Reshaping a nanobody against the RNA-binding protein YhbY

Target, the ribosome assembly RNA-binding protein YhbY: MSSLSPKEKRRLADSVQQEAPHVHVGKRGLCSEVLDEIDRQLEAREVIKVRILKSALQVENCDRKTLAKKLAEAVGAEILDIRGLTAVLYRKRRLYKR

Starting nanobody: QVQLVESGGGLVQAGGSLRLSCAASGSSSPIYSLGWYRQAPGKQRELVAAIYYRDRAEYADSVKGRFTLSRDNAKNTVYLQMNSLKPEDTAVYYCNVLDGNDYWGQGTQVTVSS

The site on YhbY combines a nonpolar patch (L30, L35, A74, V75, G76) with acidic residues (D36, E43, E73) and basic ones (K69, K70, R91, K92, R94). Binding has not been measured, and every structure and outcome here is a computed prediction.

Each round alters the template, meaning the best design so far. Substitutions are always in the binder, and the contacts named are with the target. Numbering is sequential along each chain and follows no antibody scheme.

Round 1 makes Y53→G + D99→E. In CDR2, Y53 lies against target S32, L35, D36 and V75 and hydrogen-bonds to S32, D36 and, backbone to backbone, A74. In CDR3, D99 sits against the like-charged target E73. What is the predicted effect on binding? Strongly negative, with no reliable pose. Glycine removes the ring and glutamate keeps the repulsion, so both may contribute.

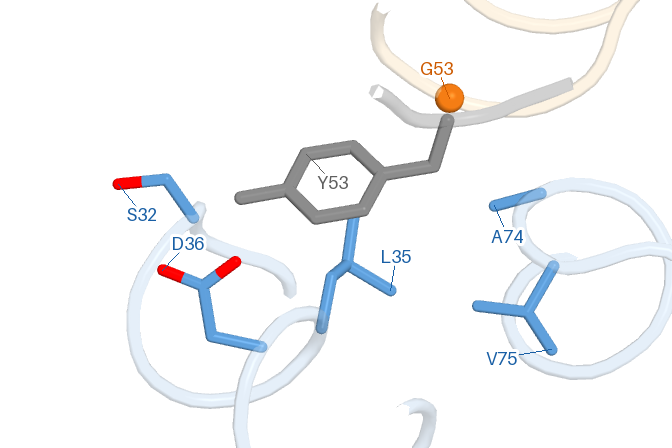
Y53→G laid onto the template's pose near target S32, L35 and D36, with the old side chain gray, the new orange and target residues blue. Here and below, any dashes link polar atoms that lie close in one sampled model; the description keeps to bonds found in a majority of the models.

Round 2 makes E58→N + D99→L. E58 touches target M1, and D99 still faces E73. Is the pair predicted to help, hurt or do neither? It helps, and becomes the template. N58 hydrogen-bonds to target R94, while L99 touches K69 and bonds to E73 through its backbone. Binder R56 gains a salt bridge to target E43, and L98 meets E73, though S33 loses its bond there. Removing an acid beside E73 plausibly helps, but neither substitution is tested alone.

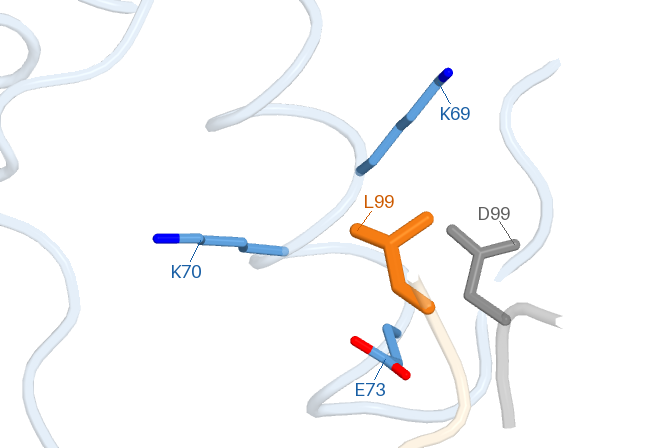
D99→L beside target K69, K70 and E73.

Round 3 makes Y52→F + A57→I in CDR2. Y52 covers target A74, V75 and G76, and the A57 backbone bonds to R94. Is this favourable or unfavourable for modelled binding? Unfavourable. F52 keeps those contacts and adds E73, but I57 only grazes R94, and binder L98 loses a backbone bond to E73. The lost hydrogen bonds may explain the decline.

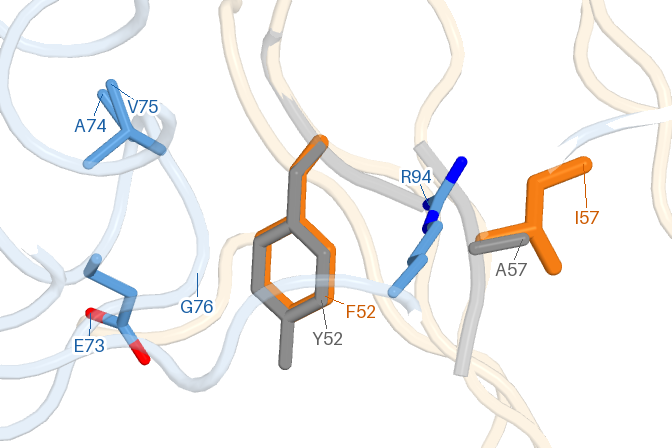
Y52→F + A57→I with target E73 to G76 and R94.

Round 4 makes S33→K + Y52→E + Y53→K + L99→I. S33, in CDR1, brushes target E73 and A74, both tyrosines cover the nonpolar patch, and L99 meets K69 and E73. Is predicted binding diminished? Yes, greatly, and no dependable pose emerges. Charged side chains probably suit the patch poorly.

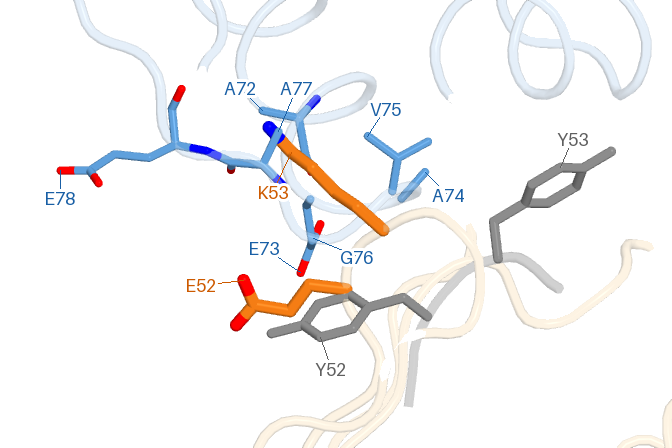
Y53→K + Y52→E laid onto the template's pose near target A72 to E78.

Round 5 makes Y52→W + N58→E. Y52 rests on target A74 to G76, and N58 bonds to R94. Is this bad news for predicted binding? Yes, it suffers badly, and the binder's placement becomes uncertain. Tryptophan may be too bulky here, although giving up N58 could also matter.

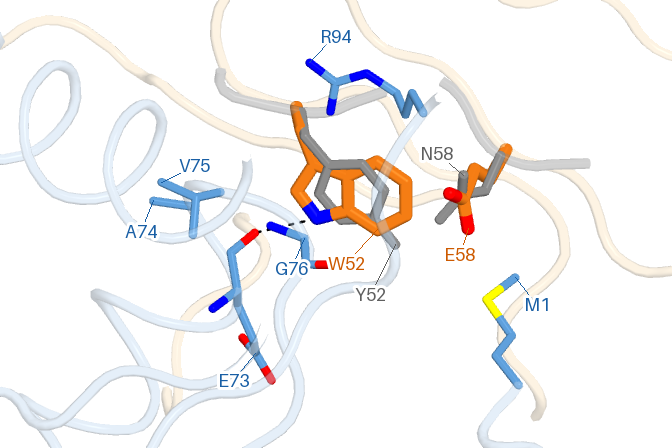
Y52→W + N58→E with target M1, E73 to G76 and R94.

Round 6 makes Y52→F + N101→G. Y52 covers target A74 to G76, while N101, in CDR3, has no stable partner. Is the variant predicted to bind more tightly than the template? No, about as tightly, so the template stays. F52 keeps the same contacts and G101 gains none, suggesting that the hydroxyl at 52 is dispensable.

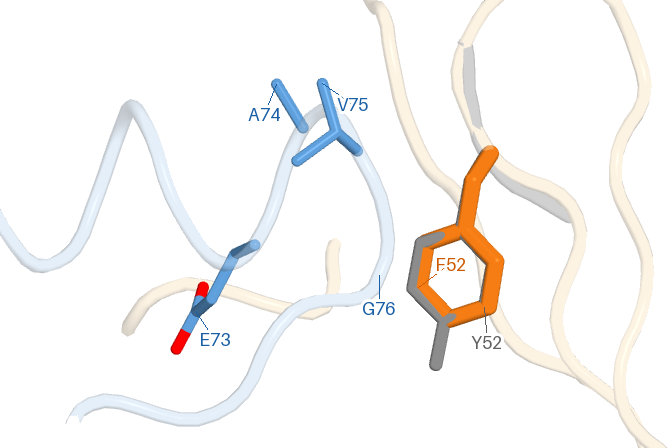
Y52→F beside target E73 to G76.

Round 7 makes R56→G + L99→F. R56 forms a salt bridge with target E43 and lies against the like-charged R91 and R94, while L99 meets K69 and E73. What is the computed effect on binding? Strongly negative. The pose shifts, G56 makes no lasting contact, and F99 lands on target G76, A77 and E78. Despite some new contacts elsewhere, binder Y32 leaves target L30, and Y52 leaves A74 and V75. Losing the salt bridge, adding a bulky ring, or both may displace the binder.

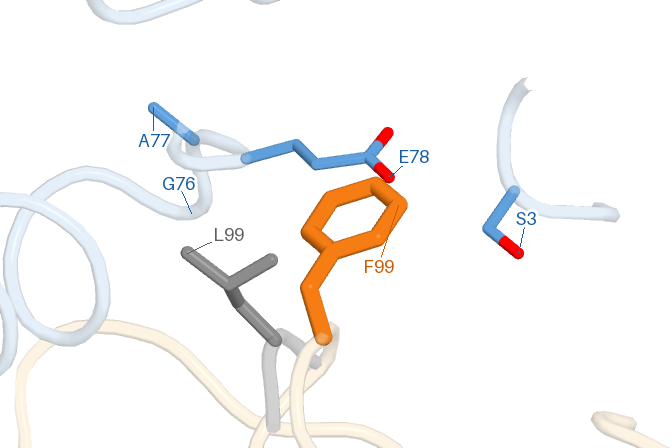
L99→F near target G76, A77 and E78, with the old binder laid onto the new pose.

Round 8 makes Y32→R + S33→T + Y53→I + L98→D. Y32, in CDR1, contacts target L30, L35 and A74, Y53 shares that patch, and S33 and L98 border E73. Does the set help or hurt in the prediction? It hurts severely, leaving no trustworthy pose. Likely causes are the loss of both rings and a new acid beside target E73.

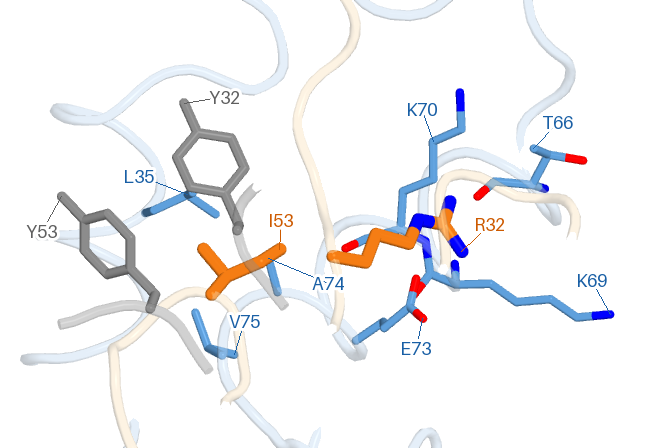
Y53→I + Y32→R laid onto the template's pose near target L35, E73, A74 and V75.

Round 9 makes L34→M + Y52→F + N101→G + D102→G. Of these, only Y52 steadily touches the target, at A74 to G76. Is the set favourable or unfavourable for predicted binding? Highly favourable, and it becomes the template. F52 rests on target V75 and G76, and backbone bonds to E73 pass from binder L98 and L99 to G100 and G101. The difference from round 6 is L34→M + D102→G, yet neither new residue makes steady contact. They may act indirectly, perhaps letting CDR3 settle differently around E73.

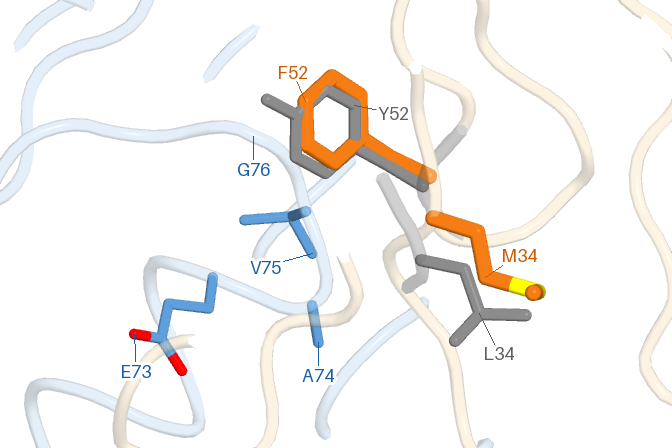
Y52→F + L34→M with target E73 to G76.

Round 10 makes Y53→N + L99→R. Y53 spans target S32, L35, D36 and V75, while L99 now only skims K70 and E73. Is modelled binding diminished? Yes, sharply, with no convincing pose. Asparagine can hydrogen-bond but probably cannot replace the ring's surface, and arginine may be repelled by target K70.

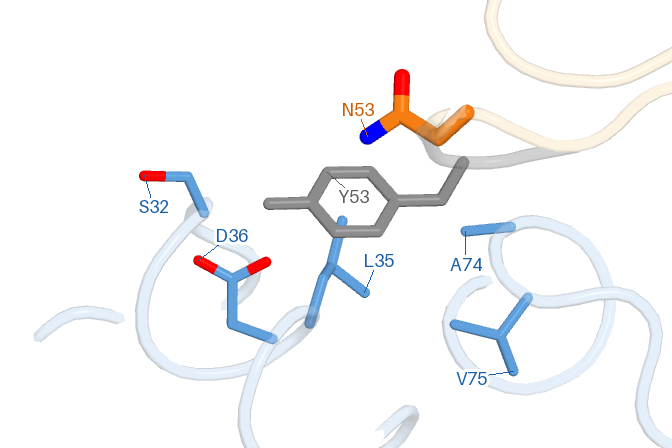
Y53→N laid onto the template's pose near target S32, L35, D36 and V75.

Round 11 makes F52→Y + Y53→T + R56→Y + A57→D. F52 and Y53 cover the patch, R56 pairs with target E43 and bonds to the K92 backbone, and A57 bonds to R94. Is this bad news for expected binding? Yes, very bad, and the binder cannot be placed reliably. Losing a ring and a salt bridge together probably strips CDR2 of its hold.

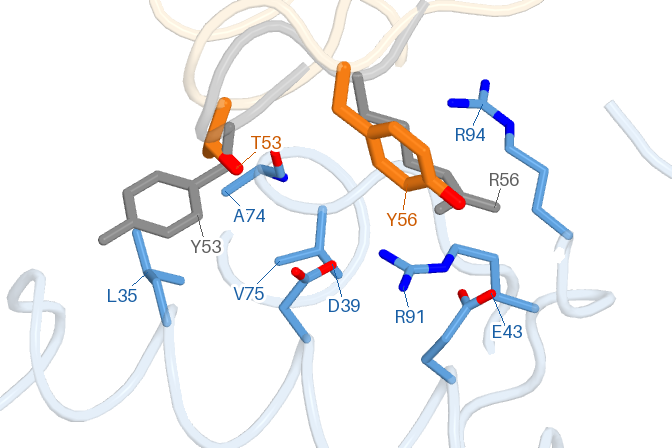
R56→Y + Y53→T laid onto the template's pose near target L35, E43, R91 and R94.

Round 12 makes F52→V + Y53→N. F52 touches target V75 and G76, and Y53 reaches across to L35 and D36. Is the variant expected to bind more tightly than the template? No, far less tightly, and its pose is uncertain. The smaller side chains likely leave the patch poorly covered.

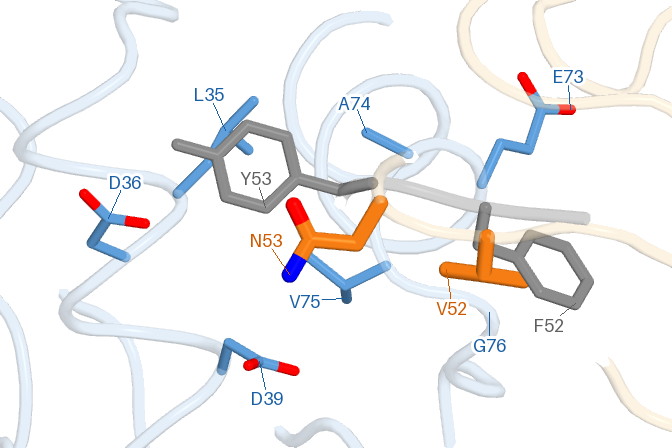
Y53→N + F52→V laid onto the template's pose near target L35, D36, V75 and G76.

Round 13 makes F52→D + Y53→R, replacing the same rings around target V75. What is the predicted effect on binding? Strongly negative, without a credible pose. Arginine could in principle pair with target D36, but placing charges on a nonpolar surface probably costs more.

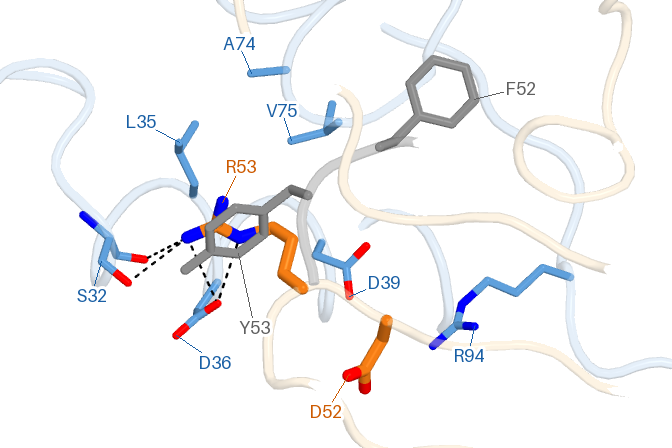
Y53→R + F52→D with target L35, D36, A74 and V75.

Round 14 makes Y32→T + L99→I. Y32 lies on target L30, L35 and A74, and L99 lightly touches K70 and E73. Does the pair help or hurt modelled binding? It hurts greatly, and no firm pose results. Since the change at 99 is conservative, the lost ring is the likelier cause, though this is not isolated.

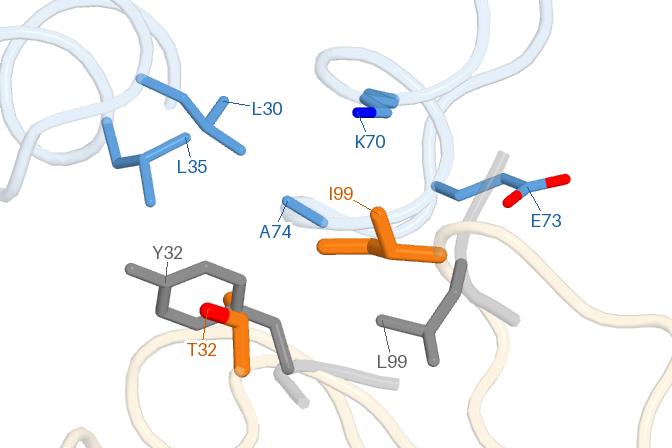
Y32→T + L99→I with target L30, L35, K70 and E73.

Round 15 makes Y32→S + F52→Y + L98→S + G101→R. Y32 and F52 sit on the patch, L98 leans on target E73, and the G101 backbone bonds to it. Is this favourable or unfavourable for computed binding? Very unfavourable, with the placement unresolved. Earlier templates tolerate Y52, so suspicion falls on the small serines and the lost glycine flexibility.

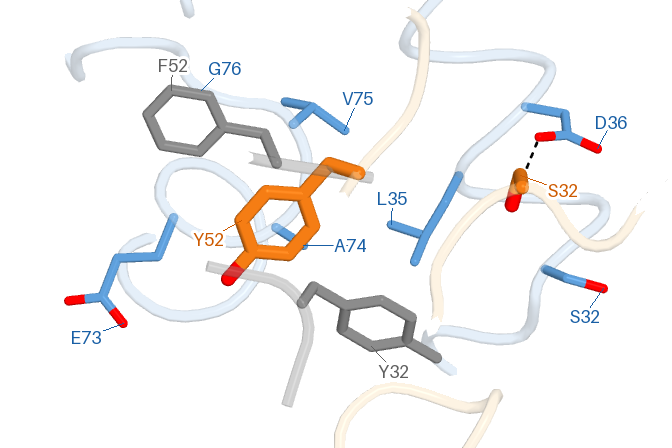
F52→Y + Y32→S with target L35 and E73 to G76.

Round 16 makes Y53→N + L99→I. Y53 covers target L35 and V75 and bonds to S32 and D36, while L99 grazes K70 and E73. Is predicted binding diminished? Yes, heavily, with no secure pose. Asparagine at 53 has now fared badly with three different partners, which points toward the missing ring.

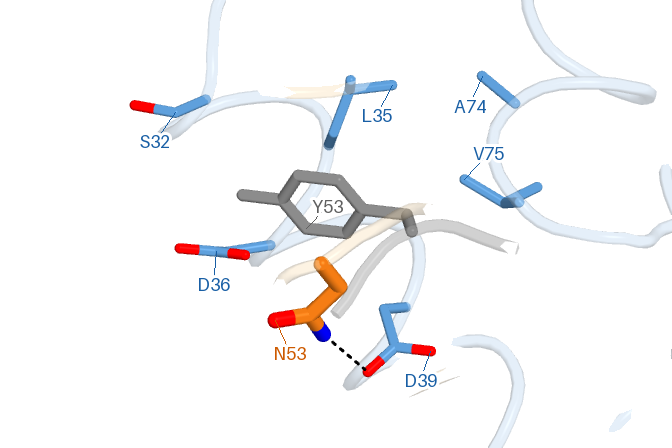
Y53→N with target S32, L35, D36 and V75.

Round 17 makes Y32→V + R56→I. Y32 meets target L30, L35 and A74, and R56 pairs with E43. Is this bad news for modelled binding? Yes, it falls steeply, and the pose is unreliable. Valine probably lacks the ring's reach, and isoleucine cannot form a salt bridge.

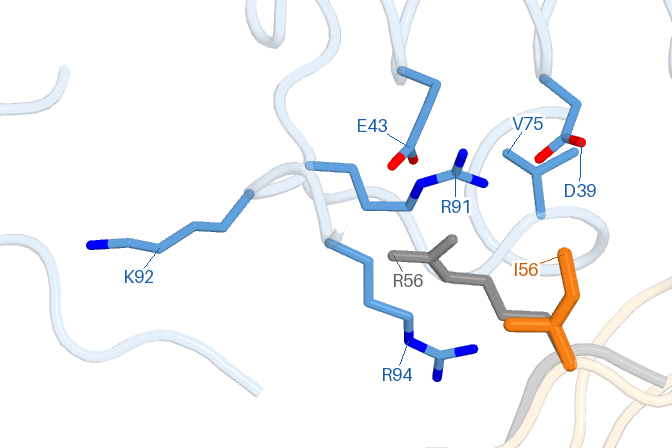
R56→I laid onto the template's pose near target E43, R91, K92 and R94.

Round 18 makes Y53→F + A57→I. Y53 covers the patch and hydrogen-bonds to target S32, D36 and A74, while the A57 backbone bonds to R94. Is the variant predicted to bind more tightly than the template? Yes, more tightly, and it is carried forward. F53 gives up the bonds to S32 and D36 but keeps the packing and the backbone bond to A74, suggesting that the ring matters more than its hydroxyl. I57 retains the R94 bond, unlike in round 3, so its effect may depend on context. The contacts do not explain the gain itself.

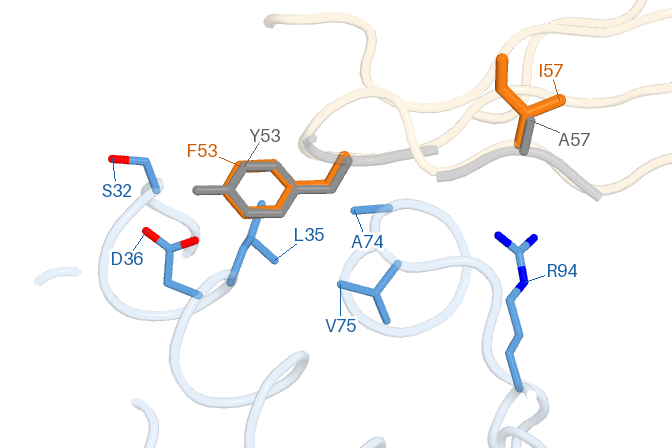
Y53→F + A57→I with target S32, L35, D36, A74, V75 and R94.

The best design overall carries L34→M + Y52→F + Y53→F + A57→I + E58→N + D99→L + N101→G + D102→G and is predicted to bind far better than the starting nanobody.

Its sequence: QVQLVESGGGLVQAGGSLRLSCAASGSSSPIYSMGWYRQAPGKQRELVAAIFFRDRINYADSVKGRFTLSRDNAKNTVYLQMNSLKPEDTAVYYCNVLLGGGYWGQGTQVTVSS

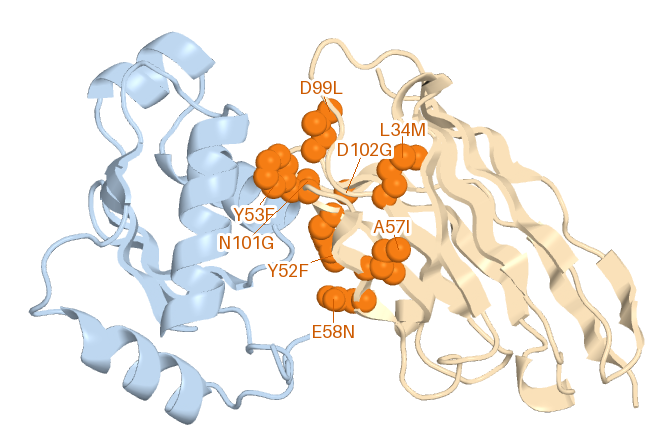
The final complex, with the target pale blue, the binder pale orange and side chains that differ from the start as orange spheres.

Against YhbY, the predictions favour aromatic rings at binder positions 32, 52 and 53, covering target L30, L35 and A74 to G76. Tyrosine serves at 32 and phenylalanine at 52 and 53. Around that core, they favour binder R54 and R56 opposite target D36 and E43, with N58 and the backbone of 57 bonding to target R94. In CDR3, the favoured arrangement sets L98 against target E73 and offers it backbone hydrogen bonds from a glycine-rich loop.

The predictions disfavour nonaromatic replacements for the three rings, loss of R56, and acids facing target E73, and possibly extra bulk at 52 or 99. Because every round combines substitutions, these preferences are inferences, best supported for the ring at 53.